Scientist: The target is an integrase arm-type DNA-binding domain-containing protein from Gammaproteobacteria: MEKRFKFTTTKIASLPPNDPDSRSTEAEYSCSELSGFKILVGKNGRKKWLVRYTLNGKKGSASLGIFPALLRNSMEL

The starting nanobody, numbered sequentially along its chain, is: QLQLVESGGGLVQAGGSMRLSCAASGFPFVVYTGWHRQAPGKQRELVAKIYVGRPSYDDSVKGRFTISRDNTKNTVYLQMNSLKVEDTAVYYCAAYAITDDDVGWYWGQGTQVTVSS

In silico complex, binder last:
């Protein structure tokens, strides 16, 4: 399973749960179309939207909600 | 289905001001919104964007253009001040959004901005 791909609801839905023996809580997948845009998949299969960014030389992230459920419509995020 | 509709373009004298609007239909989760422009014979270029709630601008428009949004109207604006003839282009609204059906880029039809000297 490639860790960087064009996001679609079908491909994201098919991502496997993270390996229960992994030292990382979540497996991270990157959107090929939008830099920093991620889906993180937990060991229970829960999928979380996230954006990683750099601001003034410092790294940060913003959680955008849980796949497939959408947050209320917002142009801000 | 998400649709983006631009408005507010037209003819304006150099040094003037104009505000573009981009109204989004439906209730998408929008990750990125921005304004791009394309002058005749040139490639489409990014002008201003909001990504992770943060505005950023191409160097050619910094200090003159402001991107903003109104959540109550699902509308994004581009306020353009101190317009120059080189700002003449078709301006496109763009969004990267998560909808019930898909994830991807959405583009408006474009609105013409013409700056005369």
């Amino acid at each position: 399973m490639e860790k960087r791909f064009k996001f679609t609801t079908t491909k994201i839905a098919s991502l496997p749960p993270n390996d229960p023996d992994s030292r990382s809580t979540e497996a991270e997948y990157s959107c090929s179309e939008l830099s920093g845009f991620k889906i993180l998949v937990g060991k229970n299969g829960r999928k979380k939207w996230l954006v990683r960014y750099t601001l003034n030389g410092k790294k940060g992230s913003a959680s955008l909600g849980i796949f497939p459920a959408l947050l209320r419509n917002s142009m801000e995020l | 289905q998400l649709q983006l509709v631009e408005s507010g373009g037209g003819l304006v004298q150099a040094g003037g001001s104009m505000r573009l609007s981009c109204a989004a239909s439906g209730f998408p989760f929008v990750v990125y919104t921005g304004w791009h422009r394309q002058a005749p014979g040139k490639q489409r270029e990014l002008v201003a964007k909001i990504y992770v709630g943060r505005p950023s601008y191409d160097d050619s428009v910094k200090g003159r253009f402001t991107i903003s949004r109104d959540n109550t109207k699902n509308t994004v604006y581009l306020q353009m001040n101190s317009l120059k003839v080189e700002d003449t282009a078709v301006y496109y609204c763009a969004a990267y959004a998560i909808t019930d059906d898909d994830v991807g880029w959405y583009w408006g039809q474009g609105t013409q901005v013409t700056v005369s000297s």

All structures and outcomes here are computed predictions, so real binding may differ.

Does the binder edit Phe29→Leu do anything to binding at all?

Colleague: Not really, it's predicted to be neutral. In CDR1, phenylalanine and leucine both rest against the target's Leu64 and Leu77, so this hydrophobic contact doesn't seem to need an aromatic ring. The starting design stays.

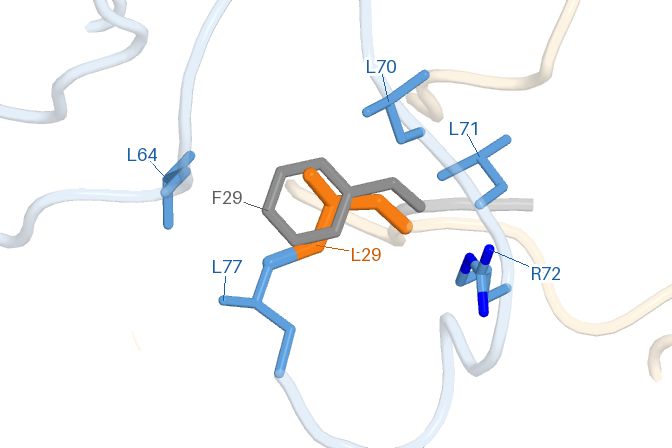
Phe29→Leu, with the old side chain gray, the new one orange, and target residues Leu64, Leu70, Leu71, Arg72 and Leu77 blue. Throughout, dashed lines are the polar contacts of just the one model drawn; the text follows the consensus of the predictions, so the two can differ.

Scientist: How does Tyr51→Val + Arg54→Met compare with the starting design?

Colleague: It probably underperforms by a wide margin. In CDR2, Tyr51 lies against the target's Leu34 and Val51 and hydrogen-bonds to its Ser35 backbone, while Arg54 meets target Tyr53 and Leu55. The edited binder can't be placed reliably on the target. Valine lacks tyrosine's reach and hydroxyl, which may matter, but the two effects can't be separated. Neither edit is kept.

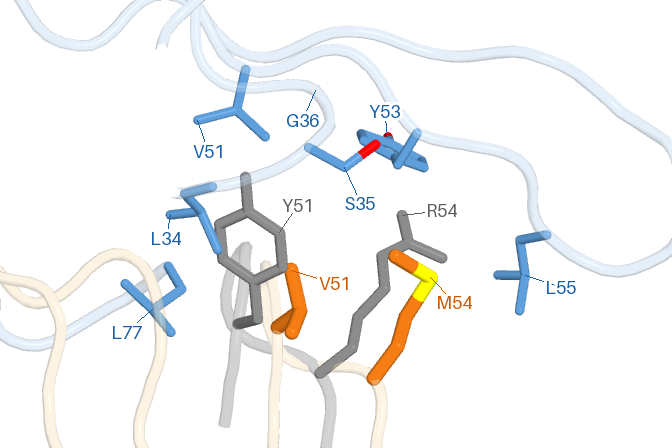
Tyr51→Val + Arg54→Met, with target residues including Leu34, Ser35, Val51, Tyr53 and Leu55.

Scientist: Is the Arg54→Val design worse at binding than the best design so far?

Colleague: No, they're predicted to be comparable. Valine only grazes the target's Tyr53 and Leu55, where arginine makes fuller contact. That suggests the positive charge is dispensable, but with nothing gained, Arg54 stays.

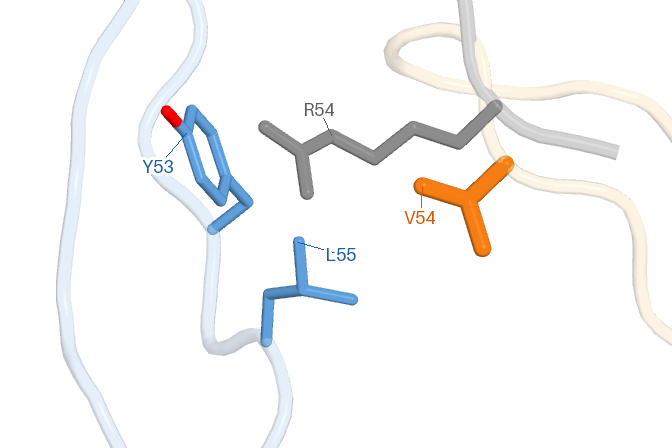
Arg54→Val beside the target's Tyr53 and Leu55.

Scientist: Weaker or stronger: the binder with Val30→Gln + Ile98→Tyr?

Colleague: Much weaker, by prediction. Val30 in CDR1 touches the target's Met75, and Ile98 in CDR3 nestles among its Phe37, Trp49 and Leu70. After the edits, no trustworthy bound arrangement emerges. Glutamine may be too polar for its neighbor, or tyrosine too bulky for that hydrophobic patch. Either could be responsible, and both are dropped.

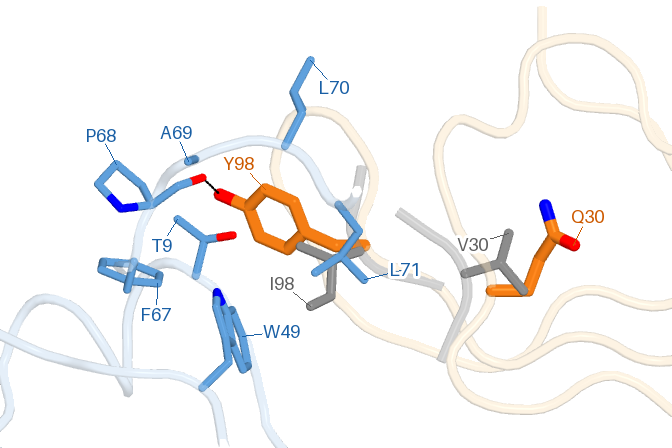
Val30→Gln + Ile98→Tyr, with target residues including Thr9, Trp49, Phe67, Leu70 and Leu71.

Scientist: Is Val30→Ile + Val103→Ile an improvement or a regression?

Colleague: A predicted improvement. Ile30 keeps the contact with target Met75 and adds backbone-to-backbone hydrogen bonds with Ser74 and Glu76. In CDR3, Ile103 retains valine's target partners, Phe7 and Trp49, also reaches Thr8, and makes a backbone hydrogen bond to Lys6. The binder's Thr33 now touches Met75 too.

Each edit adds one carbon while keeping a branched, hydrophobic shape, which plausibly makes a snugger fit, though neither can take the credit alone. Both carry forward.

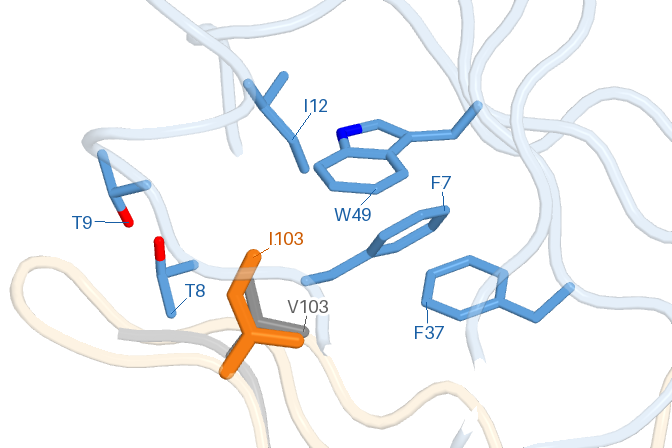
Val103→Ile among the target's Phe7, Thr8, Thr9, Ile12, Phe37 and Trp49.

Scientist: In your view, is Phe29→Trp a gain or a loss for binding?

Colleague: Seemingly a loss, as modelled. In the best design so far, Phe29 leans on the target's Leu64. Tryptophan additionally reaches its Trp49 and Leu70, but binder Thr33 loses target Met75. The larger ring may nudge the loop out of place, so touching more residues need not help. Phe29 stays.

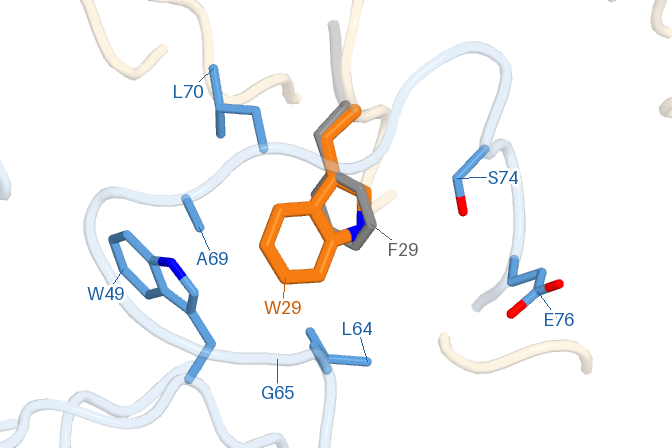
Phe29→Trp, with target residues including Trp49, Leu64, Leu70 and Ser74.

Scientist: Does Tyr96→Phe do anything to binding?

Colleague: Yes, it's predicted to strengthen it. Tyr96 in CDR3 contacts the target's Cys31, Glu33, Leu34 and Phe37, and hydrogen-bonds to Glu33. Phenylalanine gives up that bond and the Cys31 contact but keeps the rest. Meanwhile, binder Trp105 gains a hydrogen bond to the Glu33 backbone, and binder Pro28 forms a backbone-to-backbone bond with target Ser74. Removing the hydroxyl may let the ring settle better among hydrophobic neighbors. Phe96 is kept.

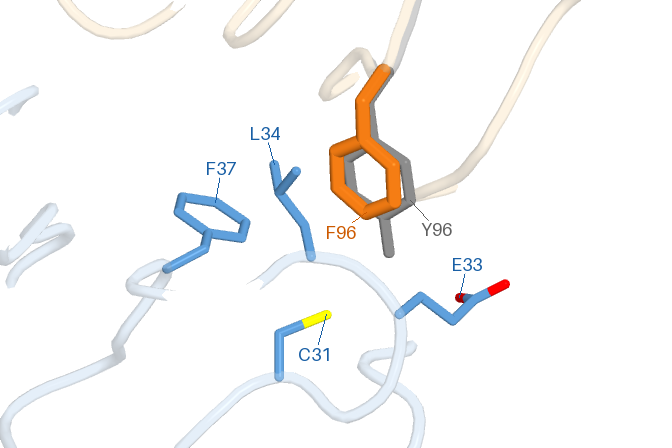
Tyr96→Phe beside the target's Cys31, Glu33, Leu34 and Phe37.

Scientist: How does Arg54→Ile fare against the best design so far?

Colleague: It probably outperforms it. Arg54 at this stage both touches and hydrogen-bonds to the target's Tyr53. Isoleucine keeps only the packing, and binder Ile30 loses its backbone bond to target Ser74, so the contacts don't explain the gain. Perhaps a nonpolar side chain a little longer than valine suits the ring, although the neutral valine edit belongs to an earlier design. Ile54 carries forward.

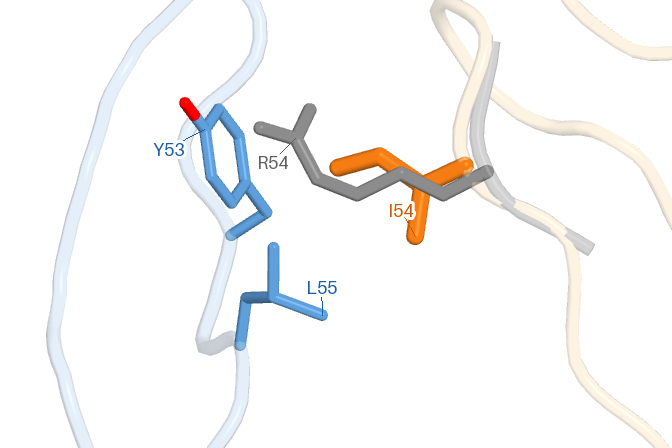
Arg54→Ile next to the target's Tyr53 and Leu55.

Scientist: Is the Asp100→Glu design worse at binding?

Colleague: No, the predictions are comparable. This CDR3 residue trades contact with the target's Leu71 for its Leu70. The charge is unchanged and one leucine replaces another, which looks like an even exchange. Asp100 stays.

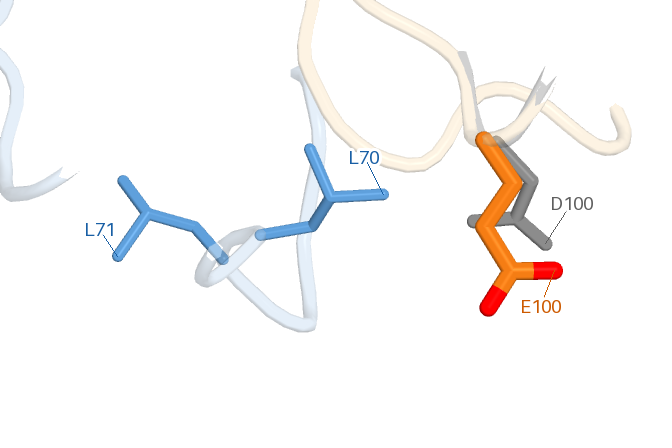
Asp100→Glu with the target's Leu70 and Leu71.

Scientist: Weaker or stronger with Pro28→Ala?

Colleague: Neither, by prediction. Pro28 in CDR1 sits against target Leu71 and shares a backbone hydrogen bond with Ser74. Alanine merely brushes the target's Arg72, Ser74, Met75 and Glu76, and binder Trp105 stops packing against target Glu33. The contacts don't show why these losses are tolerated. Pro28 remains.

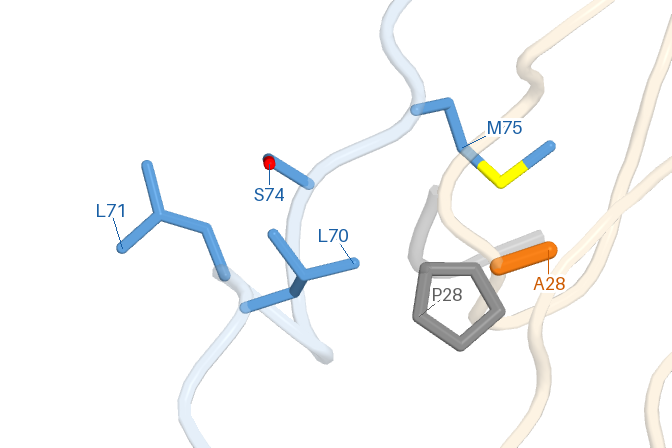
Pro28→Ala near the target's Leu70, Leu71, Ser74 and Met75.

Scientist: Is Pro28→Ser + Tyr51→Phe an improvement or a regression?

Colleague: A large predicted regression. Serine loses proline's contact with target Leu71 and the bond to Ser74, only skimming that loop. Phe51 still meets the target's Leu34 and Val51, but lacks the hydrogen bonds Tyr51 now makes to the backbone of Ser35 and Phe37. Nearby, binder Val52 shifts from target Ala62 to Tyr53, and binder Ile54 picks up target Leu55. Both edited sites lose hydrogen bonds, so this design alone can't divide the blame. Neither edit is kept.

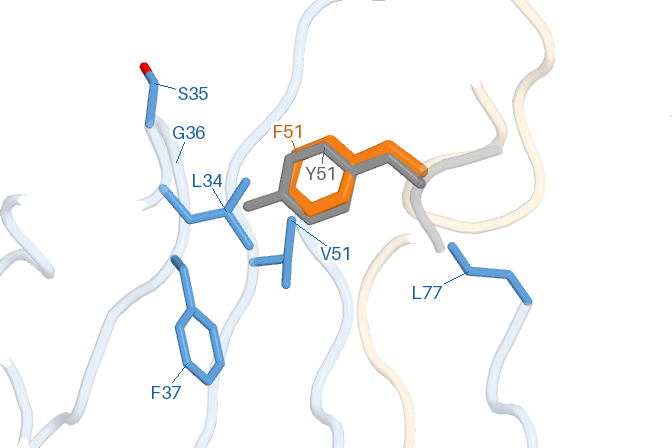
Tyr51→Phe, with target residues including Leu34, Ser35, Gly36, Phe37 and Val51.

Scientist: Would you call Tyr51→His a gain or a loss?

Colleague: Seemingly a large loss in predicted binding. Histidine keeps target Leu34 but loses Val51 and both hydrogen bonds to the backbone. It can form such bonds, but is probably too short to reach where tyrosine's hydroxyl does. New contacts from binder Val52, Ile54 and Phe96 to target Tyr53, Leu55 and Cys31, respectively, don't compensate. Tyr51 stays.

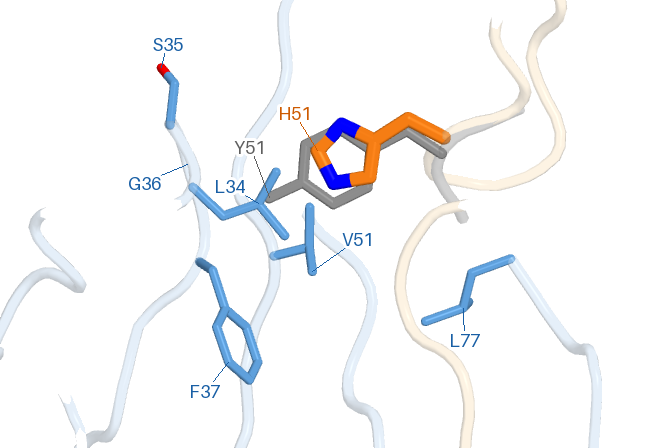
Tyr51→His, with target residues including Leu34, Ser35, Phe37 and Val51.

Scientist: Does Tyr51→Phe + Asp100→Glu change binding at all?

Colleague: Yes, it's expected to weaken it. Phe51 again preserves the ring's packing without the hydrogen bonds, while Glu100 leaves target Leu71 and hardly reaches Thr9 and Leu70. Binder Ile30 touches target Ser74 and regains its backbone bond there, and binder Val52 swaps target Ala62 for Tyr53. Since Asp100→Glu alone is neutral, the missing hydroxyl is the likelier cause. Both edits are dropped.

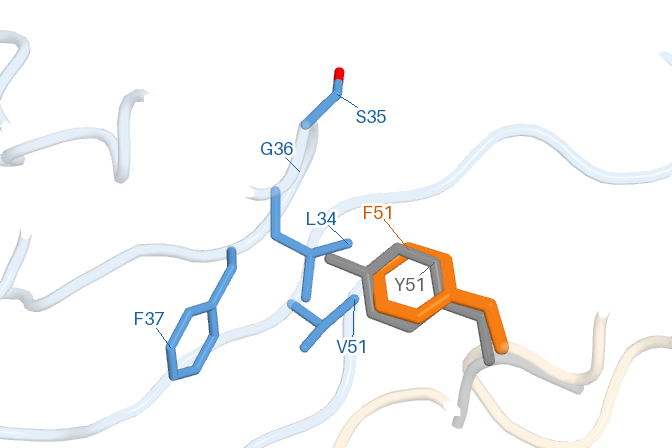
Tyr51→Phe beside the target's Leu34, Ser35, Gly36, Phe37 and Val51.

Scientist: How does Asp101→Gln compare with the best design so far?

Colleague: It probably matches it. Either side chain at this CDR3 position makes only glancing contact with the target's Thr9, so removing the charge apparently has little to act on. Asp101 remains.

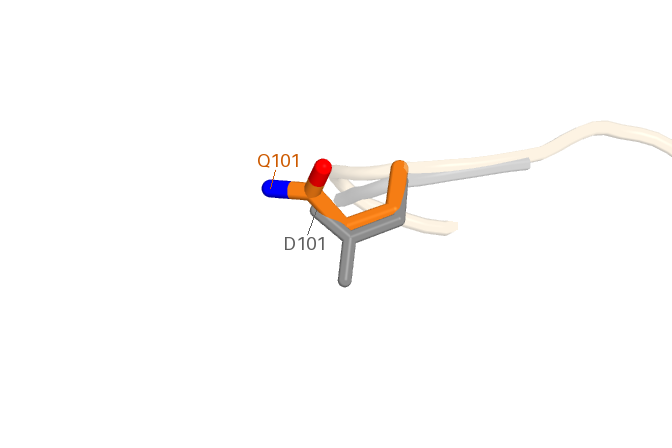
Asp101→Gln, with no target residue close enough to be drawn.

Scientist: Is the Ile103→Leu design worse at binding?

Colleague: Yes, it's predicted to be worse. Leucine keeps isoleucine's contacts with the target's Phe7, Thr8 and Trp49 and even adds Phe37, so the contacts don't account for it. Valine and isoleucine both branch right next to the backbone, and that shape may support the loop better. Ile103 stays.

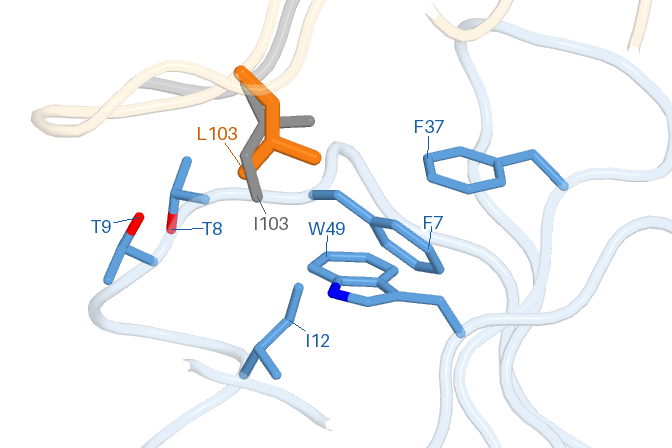
Ile103→Leu among the target's Phe7, Thr8, Thr9, Ile12, Phe37 and Trp49.

Scientist: Weaker or stronger: Tyr51→Phe by itself?

Colleague: Weaker, as computed. The ring still lies against target Leu34 and Val51, but the bonds to the Ser35 and Phe37 backbone disappear, and binder Val52 loses target Ala62. This edit removes only the hydroxyl, which suggests those bonds matter. It also implies that Pro28→Ser contributes to the larger loss when the two are paired. Tyr51 is retained.

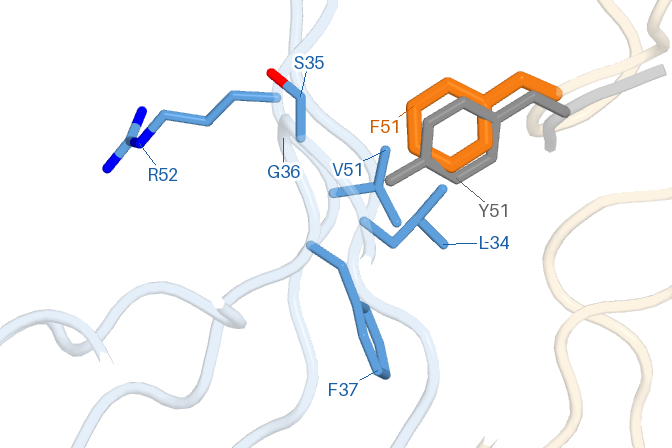
Tyr51→Phe with the target's Leu34, Ser35, Gly36, Phe37, Val51 and Arg52.

Scientist: Which design is best overall?

Colleague: The one carrying Val30→Ile + Arg54→Ile + Tyr96→Phe + Val103→Ile. It is predicted to bind far better than the start, with a confidently modelled interface. Its sequence is: QLQLVESGGGLVQAGGSMRLSCAASGFPFIVYTGWHRQAPGKQRELVAKIYVGIPSYDDSVKGRFTISRDNTKNTVYLQMNSLKVEDTAVYYCAAFAITDDDIGWYWGQGTQVTVSS

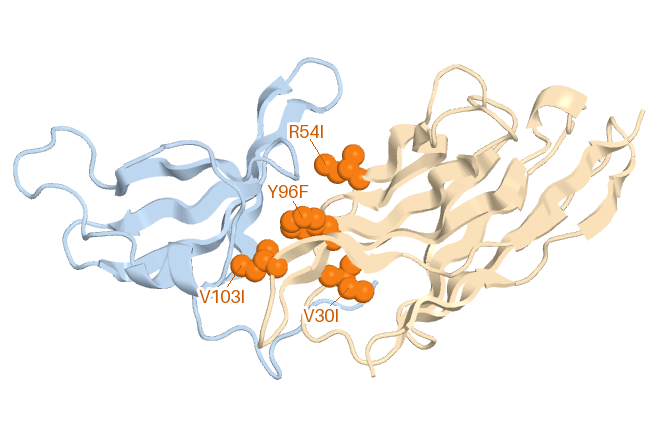
The whole final complex, with the target pale blue, the binder pale orange and side chains that differ from the start as orange spheres.

Scientist: What does this target want from a binder?

Colleague: The predictions favor a mostly hydrophobic interface, secured by hydrogen bonds to the target's backbone. Binder position 51 shows the clearest preference: tyrosine, whose ring covers target Leu34 and Val51 while its hydroxyl reaches Ser35 and Phe37.

In CDR3, they favor Phe96 against target Leu34 and Phe37, and Ile103 against Phe7, Thr8 and Trp49, with binder Ile98 and Trp105 completing that surface. Isoleucine also suits position 54, beside target Tyr53. In CDR1, position 29 takes a moderately sized hydrophobic side chain against target Leu64, and Ile30 is favored, at least together with Ile103. Positions 100 and 101 seem indifferent to the modest changes tried.

The predictions argue against phenylalanine or histidine at 51, tryptophan at 29 and leucine at 103. They also disfavor Val51 with Met54, Gln30 with Tyr98, and Ser28 with Phe51 in the binder, though that evidence comes from paired edits.